# Reshaping a nanobody against a bacterial anti-sigma factor antagonist

The surface this nanobody covers is a patchwork of helix and loop near the C-terminal end of its target, a bacterial anti-sigma factor antagonist. It offers acidic side chains, hydrophobic spots and exposed backbone available for hydrogen bonding.

Target sequence: MAELNIKERQAGDVVILDMGGRITIGEGSVTLRTAIRRLLEEGKKRILLNLAGVGYIDSSGIGELVSSYTAIGKEGGQLKLLNLTQKLQDLLAITKLLTVFDVYESETEALNSYK

Starting nanobody: QVQLVESGGALVQPGGSLRLSCAASGFTSSIYSYRWYRQAPGKEREWVAAINVGIDRITYEDSVKGRFTISRDDARNTVYLQMNSLKPEDTAVYYCAASERYLSPTSRDPKSMKHWGQGTQVTVSS

The two are predicted to dock like this:
Amino acid sequence: MAELNIKERQAGDVVILDMGGRITIGEGSVTLRTAIRRLLEEGKKRILLNLAGVGYIDSSGIGELVSSYTAIGKEGGQLKLLNLTQKLQDLLAITKLLTVFDVYESETEALNSYK
Amino acid sequence: QVQLVESGGALVQPGGSLRLSCAASGFTSSIYSYRWYRQAPGKEREWVAAINVGIDRITYEDSVKGRFTISRDDARNTVYLQMNSLKPEDTAVYYCAASERYLSPTSRDPKSMKHWGQGTQVTVSS
């Protein structure tokens, strides 16, 4: 299984992270955490995670999504999700975390939601 | 075969009430997102209300807030739109839309919805 790969894009004030692979305990979760911390240090506070290429996520990966959401919120920013896979949305539903995130299936609509 | 069937549209007088139903069938995956849209003659289809299954996140377009109530009967796979205090400007074809994907209620673009009913006509006139 491929480890988590993140490709960064910028659309106006929003940073888009195109993610592929796995968000799991160890390297996947660390890769995501490291990317978010760097963006916050750079003053980037409007972050969109494109999850279309994320084929697997475990409980550690879900925890990292919540931690990233919280960290960005503490800086006055917004973390939003694009293209949840079926598995990820089922896991977020079971853990009662779907209401935590703003979720879109249109990149244009998601970008417009950042005021 | 995935199917959404709306019913309950009618001609009513201003101030009247209607309840629309949207019965869902043929889905092999759980449906997470339901929306009501409406389209008046010569206008673009516009969002009216949203409900997400299992979480009870509900939102309304401002002009219908307080007058319309969206709800769901899990046992019947049916979503309802209770419309009270109807006004002539509520005249439209009302469409039910659904997705197996979770979409936050702030996601309102019709292009994000995969499955659509054929619509039911609501006419509010003296």

Initially, the binder's CDR3 loop makes most of the contact, with help from CDR1 and CDR2. Numbering runs sequentially along each chain rather than following an antibody scheme. A script picks the replacements, and each candidate is built on and compared with the current lead, the best design so far. All structures and binding effects here come from computation, not experiment.

## Y32D

The binder's Y32, in CDR1, rests against target Q89, A93 and L98. Is replacing it with aspartate deleterious to binding?

Prediction: No, it is advantageous, and Y32D becomes the current lead.

The aspartate only grazes target Q89, so the contacts do not explain the gain.

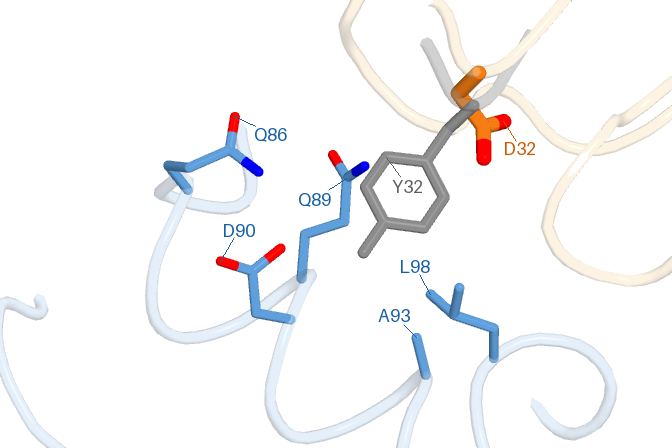
Y32D, with the old side chain in gray, the new in orange, and target Q86, Q89, D90, A93 and L98 in blue. Only one of the repeated predictions is pictured each time, with dashes for its possible hydrogen bonds; the description keeps to bonds found in a majority of the models.

## Y102A+L103I+D109K

In CDR3, binder Y102 lies against target Q89, L98 and V103, and its backbone hydrogen-bonds to Q89. Binder L103 touches target E105, while binder D109 bonds through its backbone to target E109. Does Y102A+L103I+D109K gain or lose affinity?

Prediction: It loses a great deal.

No reliable bound arrangement emerges. Removing the aromatic ring may be costly, but the three effects cannot be separated.

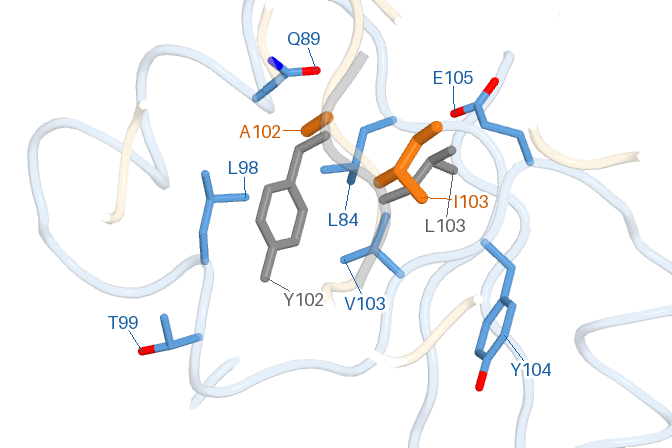
Y102A and L103I, overlaid on the earlier design's pose, near target Q89, L98, V103 and E105.

## S104L

Binder S104, in CDR3, hydrogen-bonds to the backbone of target F101 and V103 and touches D102. Is S104L an upgrade or a downgrade?

Prediction: A steep downgrade.

The candidate cannot be placed with confidence. Leucine lacks serine's hydroxyl and is probably too bulky to sit so near the target's backbone.

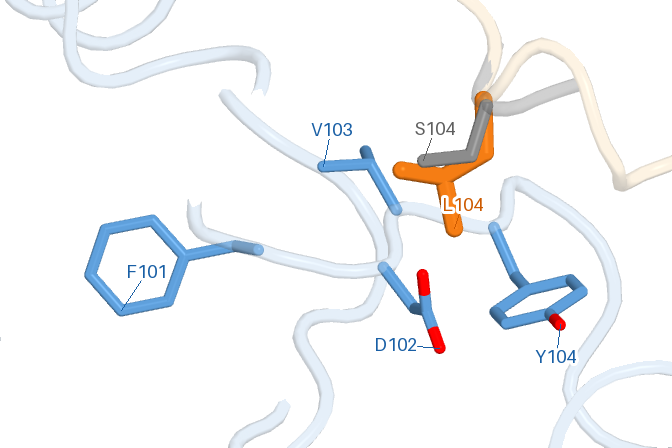
S104L, overlaid on the earlier design's pose, beside target F101, D102, V103 and Y104.

## L103Y

Binder L103 leans on target E105, and this candidate puts tyrosine in its place. Would dropping L103Y from the panel mean missing a better binder?

Prediction: No, drop it; binding declines sharply.

No convincing pose appears. Perhaps the larger, rigid ring does not fit where leucine does.

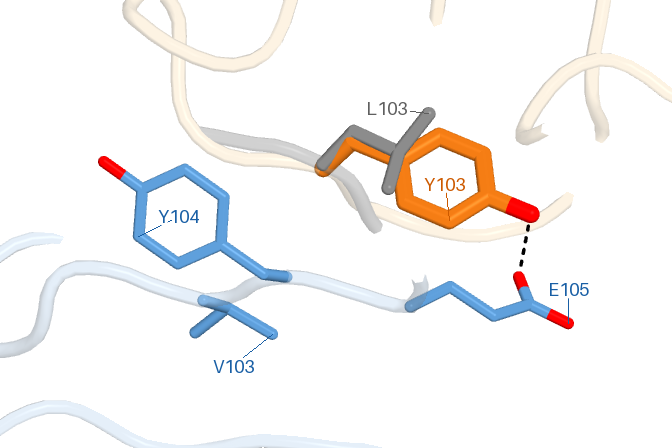
L103Y beside target V103, Y104 and E105.

## R101T

Binder R101, in CDR3, hydrogen-bonds to the backbone of target L84 and lies against target T85 and E105. Does R101T harm binding?

Prediction: Yes, severely.

The binder's placement becomes uncertain. Threonine is probably too short to reach that backbone, and it brings no positive charge to an acidic neighborhood.

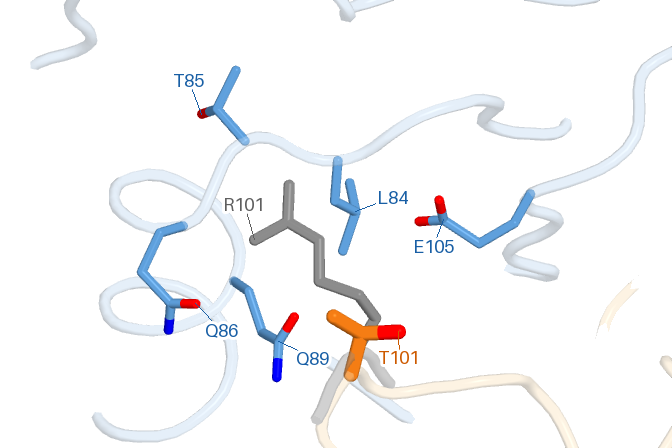
R101T with target L84, T85, Q86, Q89 and E105.

## R101L

Leucine now replaces the same arginine, the binder's link to target L84, T85 and E105. Does R101L gain or lose affinity against the current lead?

Prediction: It loses affinity.

Leucine settles against target Q86. A hydrocarbon side chain can pack but cannot donate arginine's hydrogen bond, a likely reason for the loss.

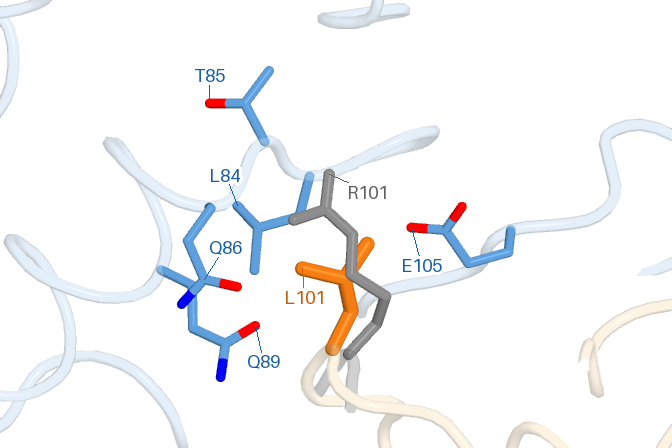
R101L with target L84, T85, Q86, Q89 and E105.

## R101I

Isoleucine, which branches closer to the backbone than leucine, is another substitute for the arginine that reaches target L84. Is R101I an upgrade or a downgrade?

Prediction: A downgrade. The current lead still carries only Y32D.

Isoleucine also meets target Q86, and again packing seems a poor trade for arginine's polar reach.

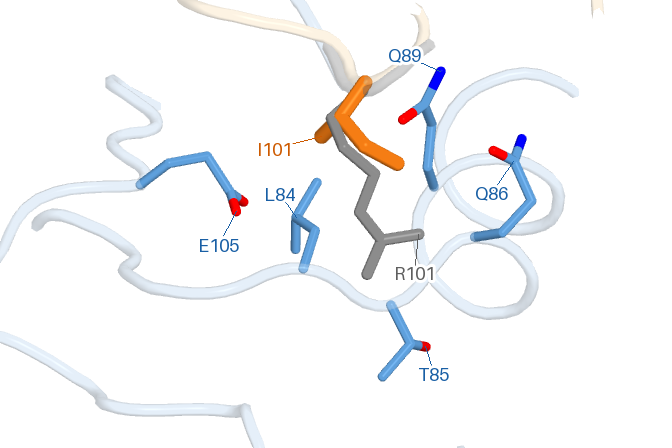
R101I with target L84, T85, Q86, Q89 and E105.

## D32R+R57Q+Y102F

Binder D32 only brushes target Q89, and binder R57, in CDR2, has no consistent partner. Binder Y102 sits against target Q89, L98 and V103. Would skipping D32R+R57Q+Y102F mean missing a better binder?

Prediction: Yes, keep it; it binds better and becomes the current lead.

R32 forms a salt bridge with target D90, and Q57 touches target T99. F102 keeps the backbone bond to target Q89 but now lies against D90 and A93. Elsewhere, binder I55 moves from target T99 to A93, binder R101 gains a hydrogen bond to target Q89, and binder S104 loses its bond to target F101. Charge pairing plausibly helps, though no single replacement can claim the gain.

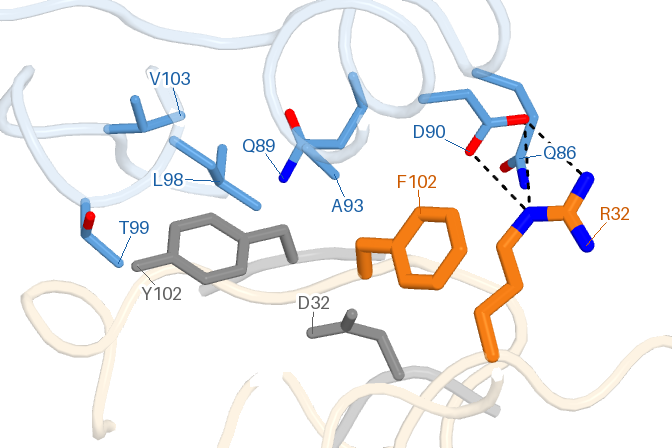
Y102F and D32R near target Q89, D90, A93 and L98.

## R32G

The binder's R32 pairs with target D90, and glycine removes its side chain entirely. Is R32G deleterious?

Prediction: Yes, deleterious, so arginine stays.

Glycine makes no lasting contact, and the pose shifts: binder I55 and Q57 leave target A93 and T99, while binder F102 returns to target L98 and V103. This suggests that the salt bridge helps orient the nanobody.

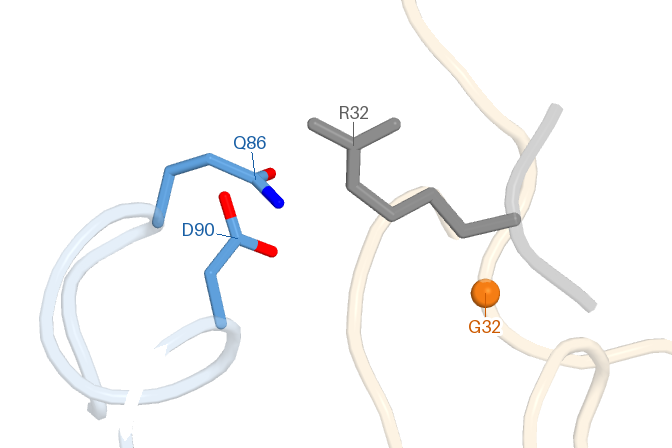
R32G with target Q86 and D90.

## E100Q+R108K+S112E

In CDR3, binder E100 and R108 hydrogen-bond through their backbones to target Q86 and E109, respectively. Binder S112 touches target E105. Does E100Q+R108K+S112E gain or lose affinity?

Prediction: It loses heavily.

There is no dependable pose to inspect. The new glutamate may repel target E105, but the other replacements could also be responsible.

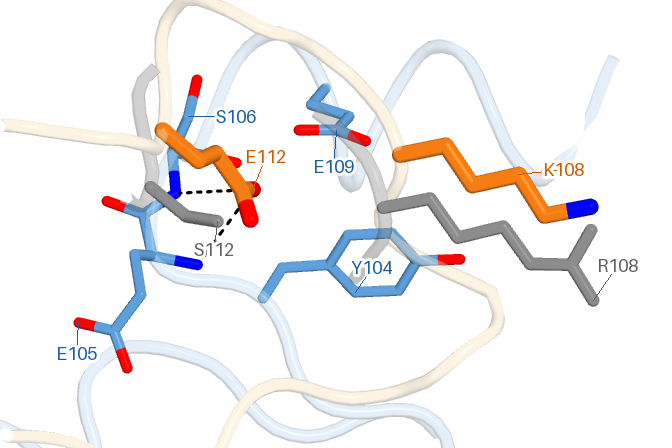
S112E and R108K near target Y104, E105, S106 and E109.

## T106A

Binder T106, in CDR3, nestles against target D102 and Y104 and hydrogen-bonds to the backbone of target V103. Is T106A an upgrade or a downgrade?

Prediction: A large upgrade, and T106A joins the current lead.

Alanine keeps both packing partners while giving up the hydrogen bond. The contacts alone do not explain such a gain. Possibly threonine's branched side chain crowds a spot where a methyl group fits comfortably.

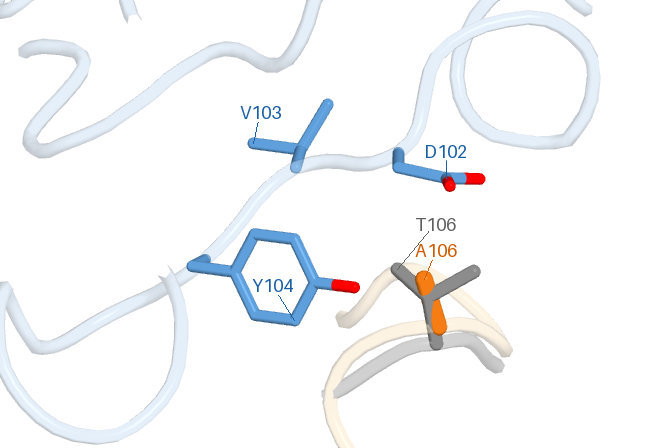
T106A against target D102, V103 and Y104.

## R32Q+N52S+R108I

Binder R32 forms the salt bridge with target D90, binder N52 in CDR2 skims target L98, and the backbone of binder R108 bonds to target E109. Would leaving out R32Q+N52S+R108I mean missing a better binder?

Prediction: No, leave it out; binding falls steeply.

The complex has no trustworthy pose. Neutral glutamine cannot preserve the salt bridge, which may account for part of the combined loss.

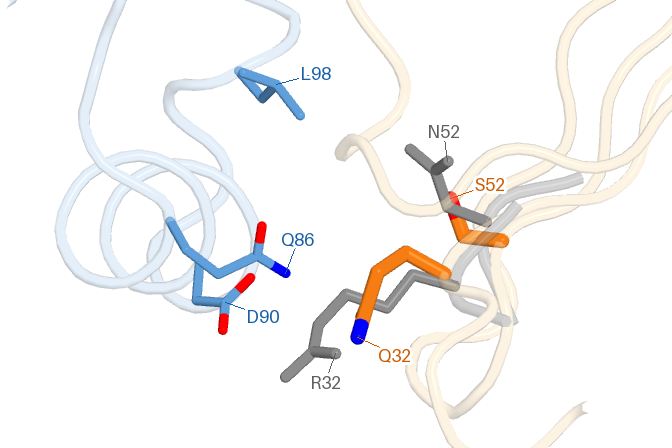
R32Q and N52S, overlaid on the earlier design's pose, with target Q86, D90 and L98.

## R32N+I55L+R108I

Binder R32 and R108 engage target D90 and E109, while binder I55, in CDR2, rests on target A93. Does R32N+I55L+R108I harm binding?

Prediction: Yes, greatly.

In a shifted pose, N32 has no stable partner and L55 meets target T99. I108 retains the backbone bond to target E109, but binder E100 and R101 lose their bonds to target Q86 and Q89, respectively. The resemblance to R32G points toward the missing salt bridge without isolating it.

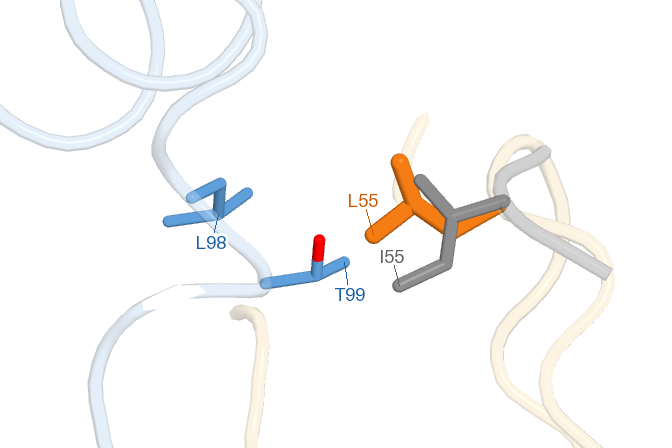
I55L near target L98 and T99, with the old binder overlaid on the new pose.

## R101Q

In the current lead, binder R101 hydrogen-bonds to target Q86, Q89 and the L84 backbone, and forms a salt bridge with target E105. Does R101Q gain or lose affinity?

Prediction: It loses by a wide margin.

Glutamine makes only glancing contact with target E105, and binder S112 loses touch with that residue. Polarity alone appears insufficient without arginine's length and charge.

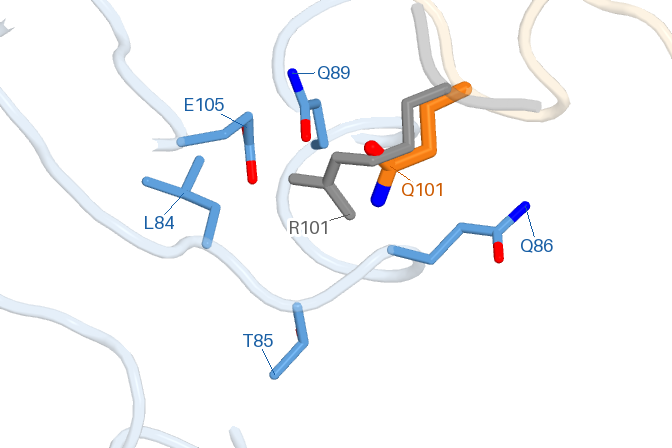
R101Q with target L84, T85, Q86, Q89 and E105.

## R101I in a different background

Isoleucine returns, now replacing an arginine that bonds to target L84, Q86, Q89 and E105. Is R101I an upgrade or a downgrade here?

Prediction: A major downgrade.

Isoleucine touches target Q86 and E105 but makes none of those bonds. The penalty is larger than before, perhaps because arginine does more in this lead.

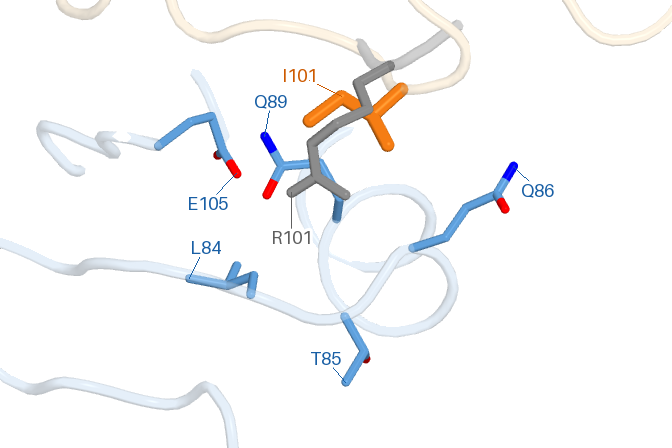
R101I among target L84, T85, Q86, Q89 and E105.

## A106G

Binder A106 sits against target D102 and Y104, and glycine takes away its methyl group. Would dropping A106G mean missing a better binder?

Prediction: No, drop it; binding declines dramatically.

Glycine gains a backbone-to-backbone hydrogen bond with target V103 but loses alanine's packing, and binder R101 no longer bonds to target Q89. The missing methyl and a more flexible loop probably outweigh the new bond.

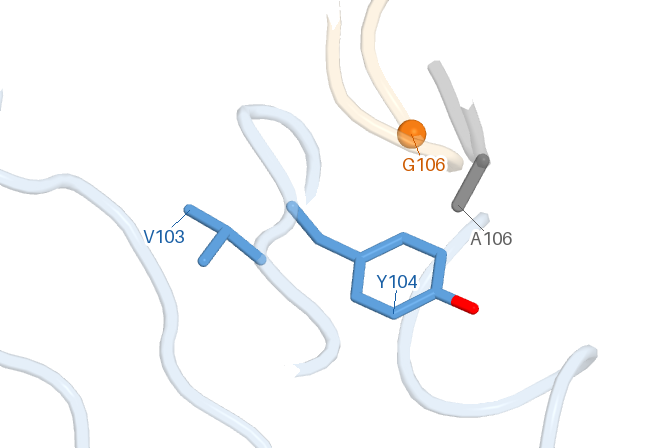
A106G near target V103 and Y104, with the old binder overlaid on the new pose.

## Y32R+R57Q+Y102F+T106A

The best design overall carries these four replacements, with position 32 reaching arginine by way of aspartate. It is predicted to bind far better than the starting nanobody, and its interface is modelled with confidence.

Final sequence: QVQLVESGGALVQPGGSLRLSCAASGFTSSIRSYRWYRQAPGKEREWVAAINVGIDQITYEDSVKGRFTISRDDARNTVYLQMNSLKPEDTAVYYCAASERFLSPASRDPKSMKHWGQGTQVTVSS

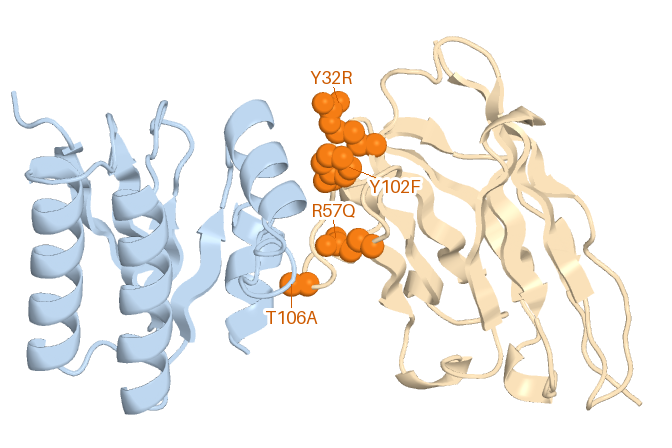
The whole final complex, with the target in pale blue, the binder in pale orange, and side chains that differ from the start as orange spheres.

## What this target wants from a binder

The predictions favor long, positively charged side chains facing the target's acids: binder R32 for target D90, and binder R101 for target E105 and nearby hydrogen-bonding groups. Every substitute tried for R101, polar or hydrophobic, lowers predicted binding.

CDR3 carries most of the interface, and size appears to matter along it. The favored binder has an aromatic F102 against target D90 and A93, L103 against target E105, and a small, polar S104 bonding to target backbone. At binder position 106, alanine outperforms threonine and glycine even though both make a hydrogen bond that it lacks. Farther along, binder S107 and the backbone of R108 and D109 hold target E109.

The predictions argue against added bulk at binder positions 103 and 104, glycine at 32 or 106, and giving up the arginine at 32 or 101. Removing the ring at binder position 102 or placing an acid at 112 also looks risky, though those warnings rest only on combined replacements.